The target is an XRE family transcriptional regulator from Hyphomicrobiales.

Target sequence: MLTTGNQLRAARGLVAMAQEALAAAAGVHVNTIRKMEAHAAGVITSPAHIVLKVQLALEAAGVEFLNHGRPGVRLQGGQSRHEGGESHDQA

Starting nanobody (VHH) binder, numbered sequentially along the chain: EVQLVESGGGLVQPGRSLTLSCAASGFTVSDYHTGWYRQAPGKQRELVAAIRGGYTAYHDSVKGRFTISRDNAKNSIYLQMNSLRPEDTALYYCARGSSGGGGGITVWGQGTQVTVSS

Here is the predicted structure of the unmutated complex.
Amino acid sequence: MLTTGNQLRAARGLVAMAQEALAAAAGVHVNTIRKMEAHAAGVITSPAHIVLKVQLALEAAGVEFLNHGRPGVRLQGGQSRHEGGESHDQA
Amino acid sequence: EVQLVESGGGLVQPGRSLTLSCAASGFTVSDYHTGWYRQAPGKQRELVAAIRGGYTAYHDSVKGRFTISRDNAKNSIYLQMNSLRPEDTALYYCARGSSGGGGGITVWGQGTQVTVSS
Repeated sequence: MLTTGNQLRAARGLVAMAQEALAAAAGVHVNTIRKMEAHAAGVITSPAHIVLKVQLALEAAGVEFLNHGRPGVRLQGGQSRHEGGESHDQA
Repeated sequence: EVQLVESGGGLVQPGRSLTLSCAASGFTVSDYHTGWYRQAPGKQRELVAAIRGGYTAYHDSVKGRFTISRDNAKNSIYLQMNSLRPEDTALYYCARGSSGGGGGITVWGQGTQVTVSS
């Protein structure tokens, strides 16, 4: 799960999203993203529902959050890459 | 096989209501952050609402108008959309996000079109 400011900044970098674009996608104010990232290596202290919205917006953009004892991020892989399901007309 | 199937979209007038449904198979909806996303033409996809356990979260633009819910017996999630506005016009997707611990692969439904127009 998303836990640190640096993890958030790295996730944005992986999907090439500006802070403003992430804020719009997550449905939060851009200052919320700035405050979350300002924690750097520290734990984000925003309310749980805010962290959830930001995490889910980044997951929707292709980010996977890693938390098996170490905070990390990577781009998603595997079978779930379809643009809205297996019956996409673009498949 | 993980599948998500949306239904309930349509053409409605401003101020009216609509209920979207998402039937899930291949996983238990209560084990994941699941929710609704939308994408309008020429715009990025955005989170609309999410649910896991006792937590719900809403895009600021829909808070107070939309309600997400879950029916564990039907392994389904729903989006009640009240006071619809033209800017709510979009293709609406149901999606499975991460598990409670993070690290899940996002899985998408096909989408259901909602059009709000006079």

All structures and binding outcomes described here are computed predictions, not measurements.

## Trial 1: H59→A

For H59→A, in the binder's CDR2, the predicted consequence is a large loss of binding. The histidine hydrogen-bonds to the backbone of target A24 and rests against target G27, where a helix gives way to a loop. With alanine, no reliable complex emerges, plausibly because a methyl group can neither make that bond nor fill the space.

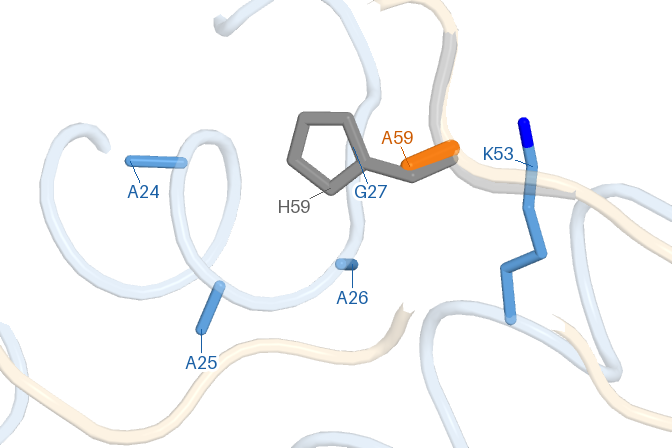
H59→A laid onto the earlier pose near target A24, G27 and K53, with the old side chain gray, the new one orange and target residues blue. Each close-up shows one of several predicted models, with close polar atoms joined by dashes; only those that persist from model to model count as bonds in the text.

## Trial 2: S98→Y

The S98→Y variant is predicted to lose much of the starting design's affinity. This CDR3 serine has no steady partner on the target, yet with tyrosine the binder cannot be placed with confidence. Lost contacts do not explain that; the large ring may simply not fit.

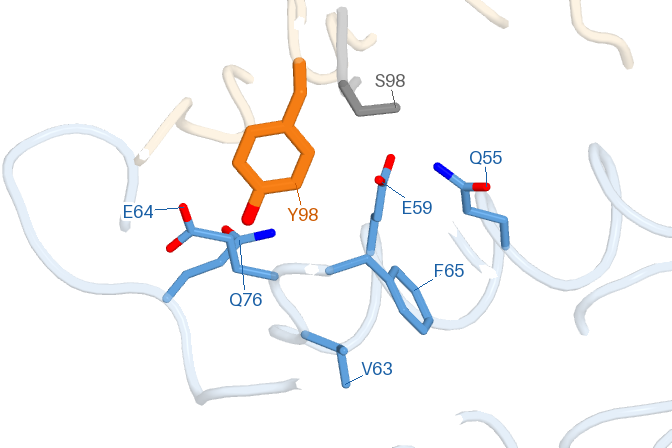
S98→Y laid onto the earlier pose, with target Q55, E59, E64 and F65.

## Trial 3: A57→N

Against the baseline, which is still the starting design, A57→N is modelled to bind far worse. The CDR2 alanine lies against target K53, and the asparagine variant finds no convincing binding mode. Much of a lysine side chain is hydrocarbon, so a polar amide may be a poor neighbor for it here.

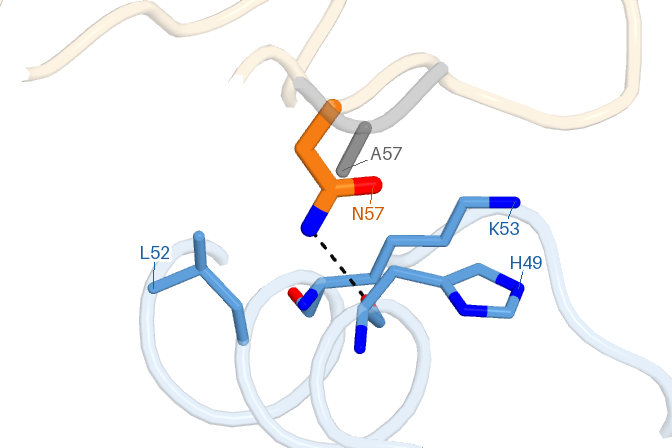
A57→N beside target H49, L52 and K53.

## Trial 4: Y58→W

According to the model, Y58→W probably lowers affinity sharply. This CDR2 residue hydrogen-bonds to target K53 through its backbone, which tryptophan could in principle do too, but the docking becomes uncertain. The contacts give no reason, though the bulkier indole might disturb its neighbors in the binder.

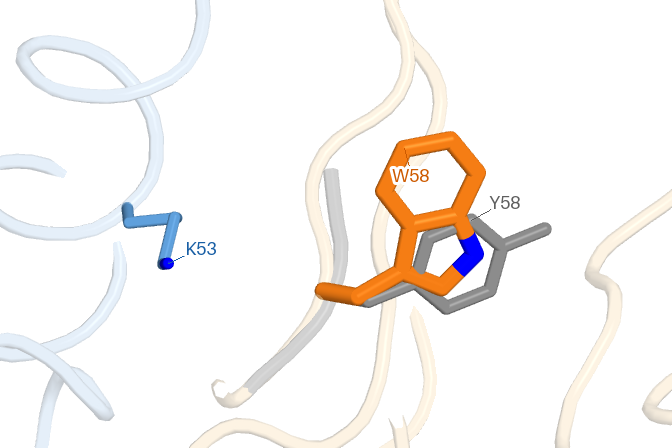
Y58→W beside target K53.

## Trial 5: I105→Q

The computed effect of I105→Q on complex formation is a large gain. The CDR3 isoleucine only grazes target Q76, whereas glutamine settles against both Q76 and G77 in that target loop. Next door, the backbone of binder G104 picks up a hydrogen bond to target E64. A flexible, polar side chain seems better suited to this polar stretch than a branched hydrophobic one. The variant becomes the baseline.

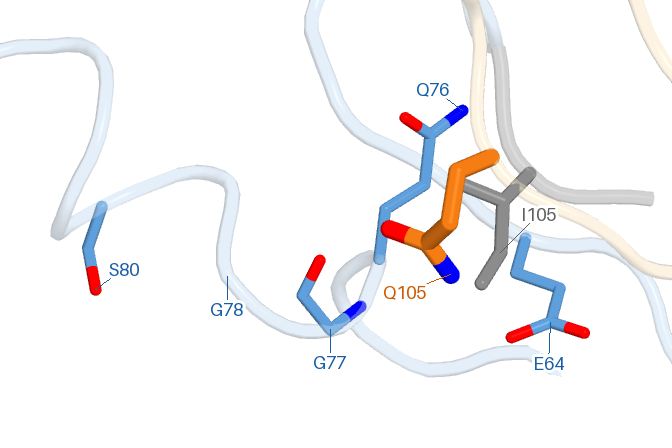
I105→Q with target E64, Q76, G77 and G78.

## Trial 6: H33→N/H59→A

The H33→N/H59→A variant is expected to lose a great deal of affinity relative to the new baseline. In CDR1, H33 touches target L52 and L56, while asparagine reaches only L52. Binder A59 gives up the hydrogen bond to target A24, and the adjacent D60 stops packing against target G27. New contacts, from binder Y37 to the backbone of target L56 and from binder A50 to target L52, do not compensate. Trial 1 makes H59→A a suspect, but the two effects cannot be separated here.

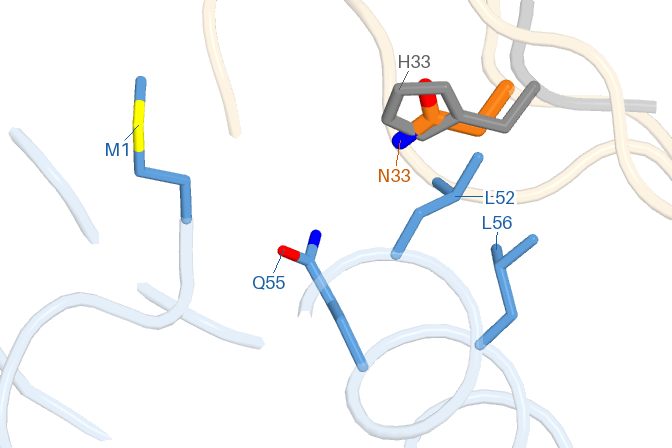
H33→N with target M1, L52, Q55 and L56.

## Trial 7: H59→Y

Compared with the baseline, H59→Y binds far worse in the prediction, and no trustworthy pose is found. Tyrosine offers a ring and a hydrogen-bond donor, but its donor sits farther out than histidine's. Since alanine also fares badly, the site by target A24 and G27 appears to need histidine's particular size and bonding geometry.

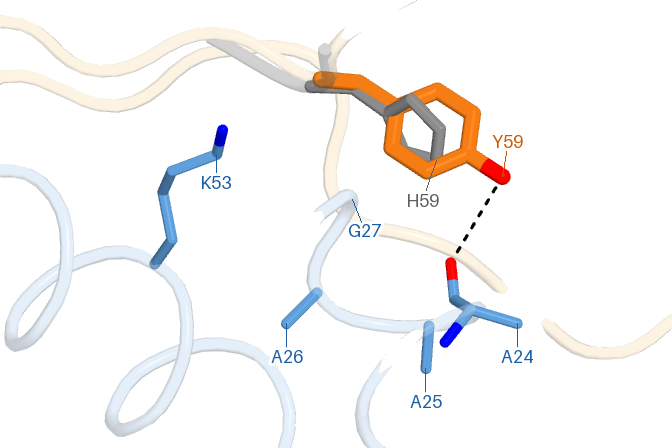
H59→Y near target A24, A25, A26, G27 and K53.

## Trial 8: S98→H/G103→E

Together, the CDR3 substitutions S98→H/G103→E bring a predicted gain in binding. In the baseline carrying Q105, binder S98 already hydrogen-bonds to target E59. Histidine keeps a bond to E59 and also lies against Q55, L56 and E59 along the target helix. Binder G103 only skims target E64 and F65, whereas glutamate reaches target H68, packing against it and forming a hydrogen bond.

Elsewhere, binder Q44 gains packing against target A21, and binder H33 loses touch with target L56. Both new side chains add contacts, so this trial alone cannot divide the credit. Both are carried forward.

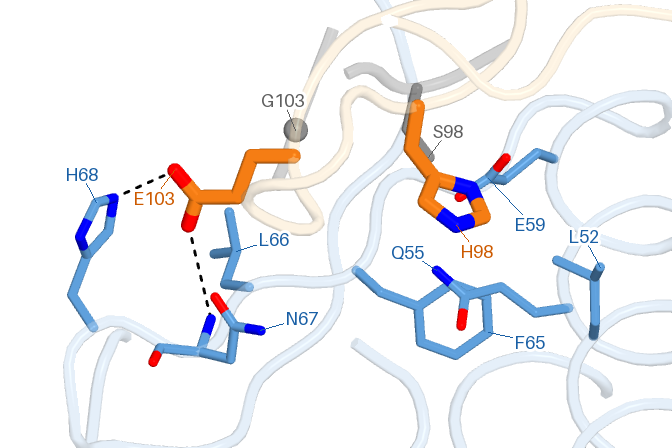
S98→H/G103→E with target Q55, E59, F65 and H68.

## Trial 9: H59→A

On this baseline, the model suggests that H59→A lowers affinity. The hydrogen bond to the backbone of target A24 disappears, and alanine makes only glancing contact with target A26, G27 and K53. The penalty is smaller than in trial 1, perhaps because the altered CDR3 helps hold the complex together. H59 stays.

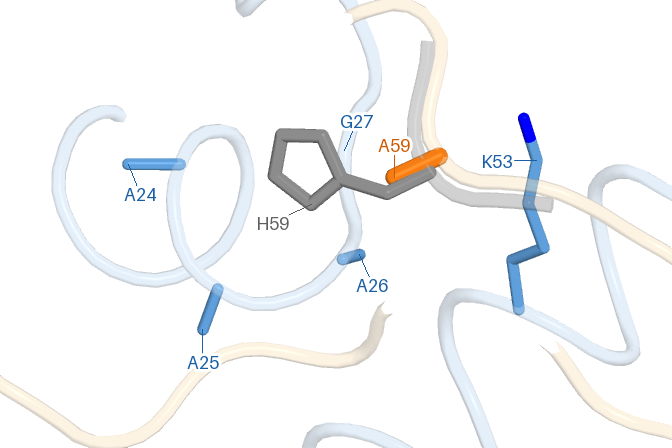
H59→A beside target A24, A26, G27 and K53.

## Trial 10: Y58→F

The Y58→F variant keeps about the same predicted affinity. Removing the hydroxyl leaves the backbone hydrogen bond to target K53 intact. Read alongside the tryptophan result, this suggests that a six-membered ring fits and that its hydroxyl adds little. The baseline retains tyrosine.

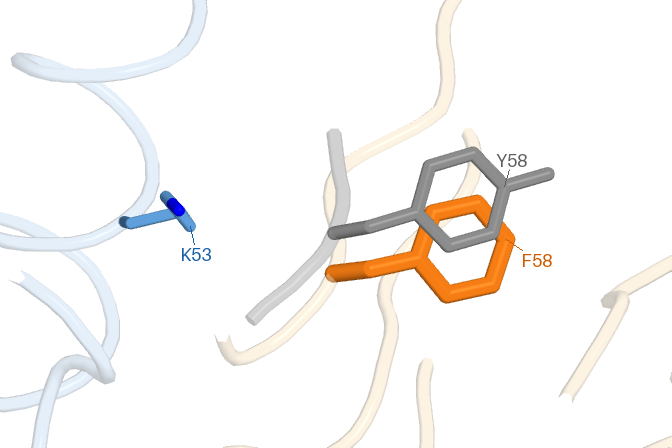
Y58→F beside target K53.

## Trial 11: E103→G

Set against the baseline, E103→G is computed to bind about equally well. The return to glycine removes the hydrogen bond and packing with target H68, while binder H98 gains a contact with target M1. Because this variant isolates S98→H, the histidine probably accounts for the gain in trial 8. Its compact, polar ring may fit where tyrosine did not, although tyrosine was tried before Q105 was present. E103 remains in the baseline.

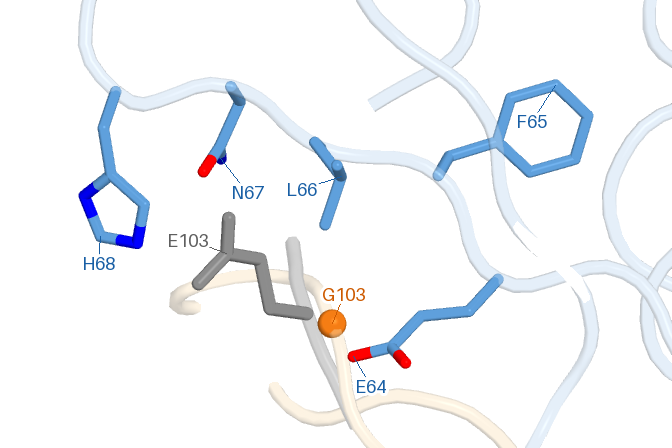
E103→G with target E64, F65, N67 and H68.

## Trial 12: A50→Y/G97→D

By the model's account, A50→Y/G97→D probably weakens binding severely. Binder A50 in CDR2 just brushes target L56, and binder G97 in CDR3 just brushes target E59. With both replaced, there is no dependable docked structure. Tyrosine could crowd the target helix, and aspartate could repel E59 or restrict the binder loop, but either substitution might be responsible.

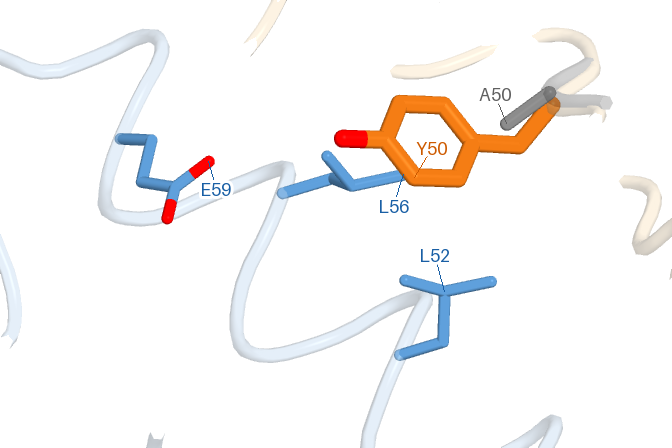
A50→Y laid onto the earlier pose, with target L52, L56 and E59.

## Trial 13: G101→Q/E103→Y

For G101→Q/E103→Y, the prediction shows essentially no difference in complex formation. Binder G101 is marginally in contact with target N67, and glutamine adds only a faint touch on target M1. Tyrosine at binder position 103 drops the bond to target H68 and finds no lasting partner. This part of CDR3 seems to contribute little through its side chains, and neither substitution is kept.

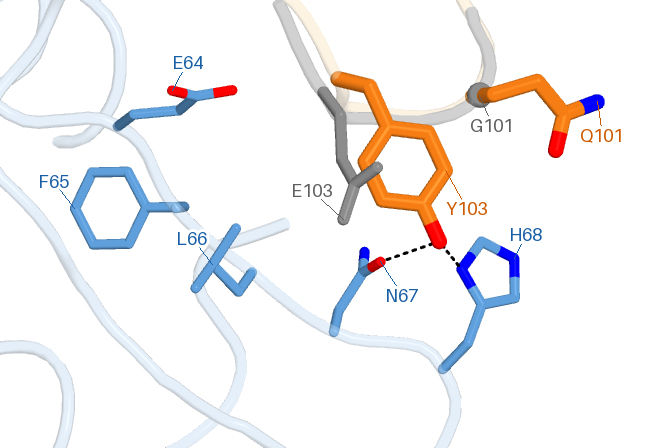
G101→Q/E103→Y near target E64, F65, N67 and H68.

## Trial 14: G104→L

The G104→L variant suffers a large drop in modelled affinity. Locally it looks attractive: glycine hardly meets target E64, while leucine contacts target E59, E64 and Q76 and makes a backbone hydrogen bond to E64. However, the binder shifts, and its H98 loses both the packing against target Q55 and L56 and the hydrogen bond to target E59. Making room for leucine apparently costs more valuable contacts than it adds.

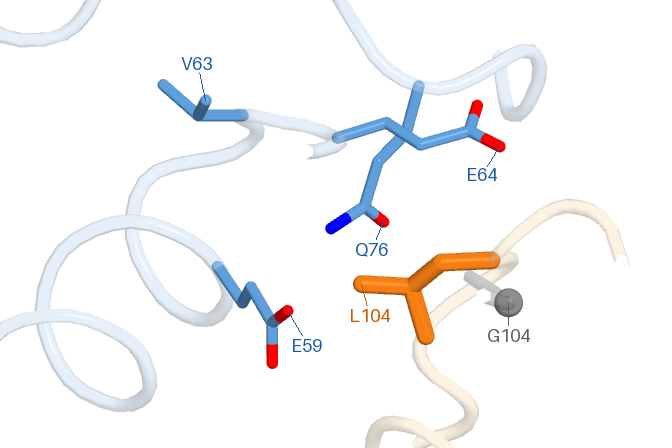
G104→L with target E59, V63, E64 and Q76.

## Trial 15: T106→K

Relative to the baseline, T106→K is predicted to bind far worse. This CDR3 threonine ties two parts of the target together, hydrogen-bonding to the backbone of E59 and, through both side chain and backbone, to Q76. The lysine variant has no well-defined pose. A positive charge near target E59 might seem helpful, but lysine is probably too long to reproduce the hydroxyl's close-range bonds.

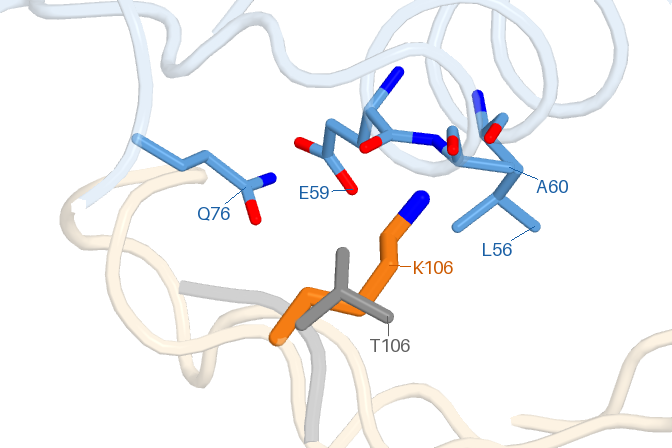
T106→K laid onto the earlier pose, with target L56, E59, A60 and Q76.

## Trial 16: A57→V

The model indicates that A57→V probably raises affinity. Where alanine touches only target K53, valine meets H49, L52 and K53 across a turn of the target helix. Its two extra methyl groups appear to fill space against a ring, a leucine and the lysine's hydrocarbon stem, without the polarity that asparagine brought. V57 joins the baseline.

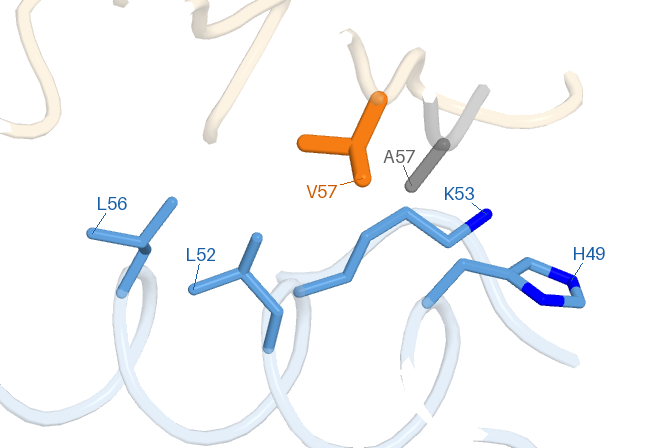
A57→V with target H49, L52, K53 and L56.

## Trial 17: H33→F/V57→W

The expected consequence of H33→F/V57→W is a large loss of binding. In the baseline, binder H33 and V57 both lean on target L52, and V57 also meets target H49 and K53. The double variant cannot be docked reliably. Tryptophan may overfill the space that suits valine, though phenylalanine's share in the loss is unknown.

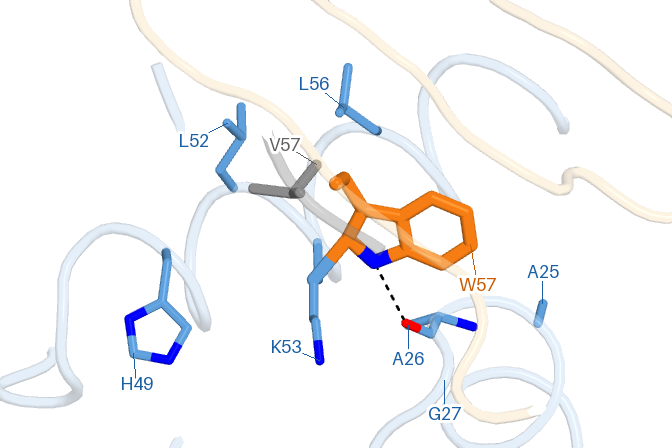
V57→W with target H49, L52, K53 and L56.

## Trial 18: V57→N

The V57→N variant is computed to lose much of its affinity. Asparagine keeps none of valine's packing against target H49, L52 and K53. The binder also moves, and its Y55 loses a hydrogen bond to the backbone of target H49, along with packing against target H49 and L52. Since asparagine is close to valine in size, this result and trial 3 point to a need for nonpolar character.

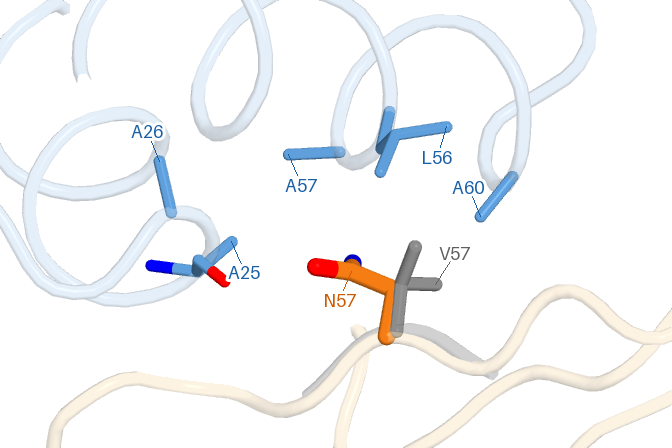
V57→N, with the old binder laid onto the new pose, near target residues A25, A26, L56, A57 and A60.

## Trial 19: Y55→R

Next to the baseline, Y55→R is predicted to bind about as well. The CDR2 tyrosine hydrogen-bonds to the backbone of target H49 and rests on target H49 and L52, while arginine retains only the L52 contact. Its long aliphatic stem may be enough, which hints that the lost bond from Y55 was not the main problem in trial 18. The baseline keeps tyrosine.

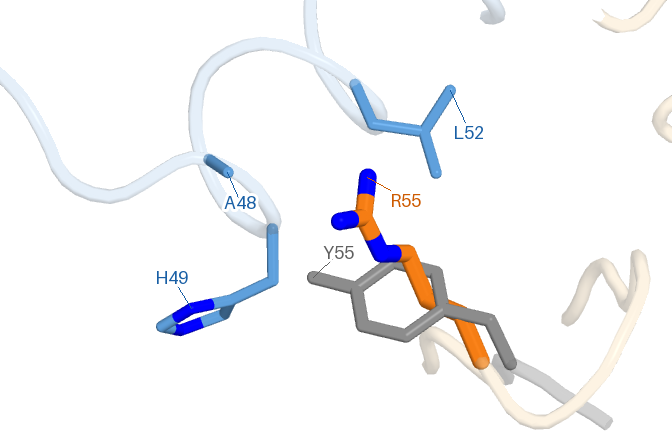
Y55→R beside target A48, H49 and L52.

## The best design and what the target wants

The best design is the variant from trial 16. It carries A57→V/S98→H/G103→E/I105→Q and is predicted to bind far better than the start, with a confidently modelled interface.

Final sequence: EVQLVESGGGLVQPGRSLTLSCAASGFTVSDYHTGWYRQAPGKQRELVAAIRGGYTVYHDSVKGRFTISRDNAKNSIYLQMNSLRPEDTALYYCARGHSGGGEGQTVWGQGTQVTVSS

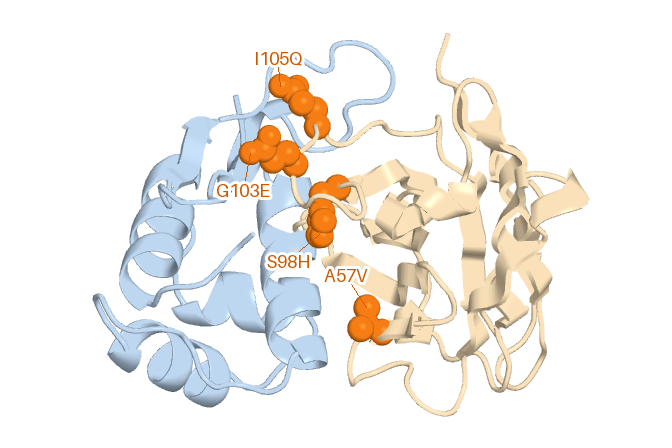
The whole final complex, with the target pale blue, the binder pale orange and the side chains that differ from the start as orange spheres.

The predictions favor a binder that covers the target's helical face from H49 to A60 and holds the loops beside it. In CDR2, they favor a small branched hydrophobe at 57, against target H49, L52 and K53, then tyrosine or phenylalanine at 58, and histidine at 59 to bond with the backbone of target A24. In CDR3, they favor histidine at 98 against target Q55, L56 and E59, glycine at 104, glutamine at 105 along target Q76 and G77, and threonine at 106 bridging target E59 and Q76.

The binder's framework supplies further contacts, although no trial tests them. Its Y37 and W108 meet target A60, its L47 lies against target K53 and L56, and its D60 forms a salt bridge with target K53.

Binder positions 55, 101 and 103 tolerate the substitutions tried, even when a hydrogen bond is lost. The predictions disfavor replacing binder H59 or T106, putting asparagine at 57, and adding the bulk of tryptophan at 58, tyrosine at 98 or leucine at 104. Overall, they favor side chains that add contact while leaving the binder seated where it is.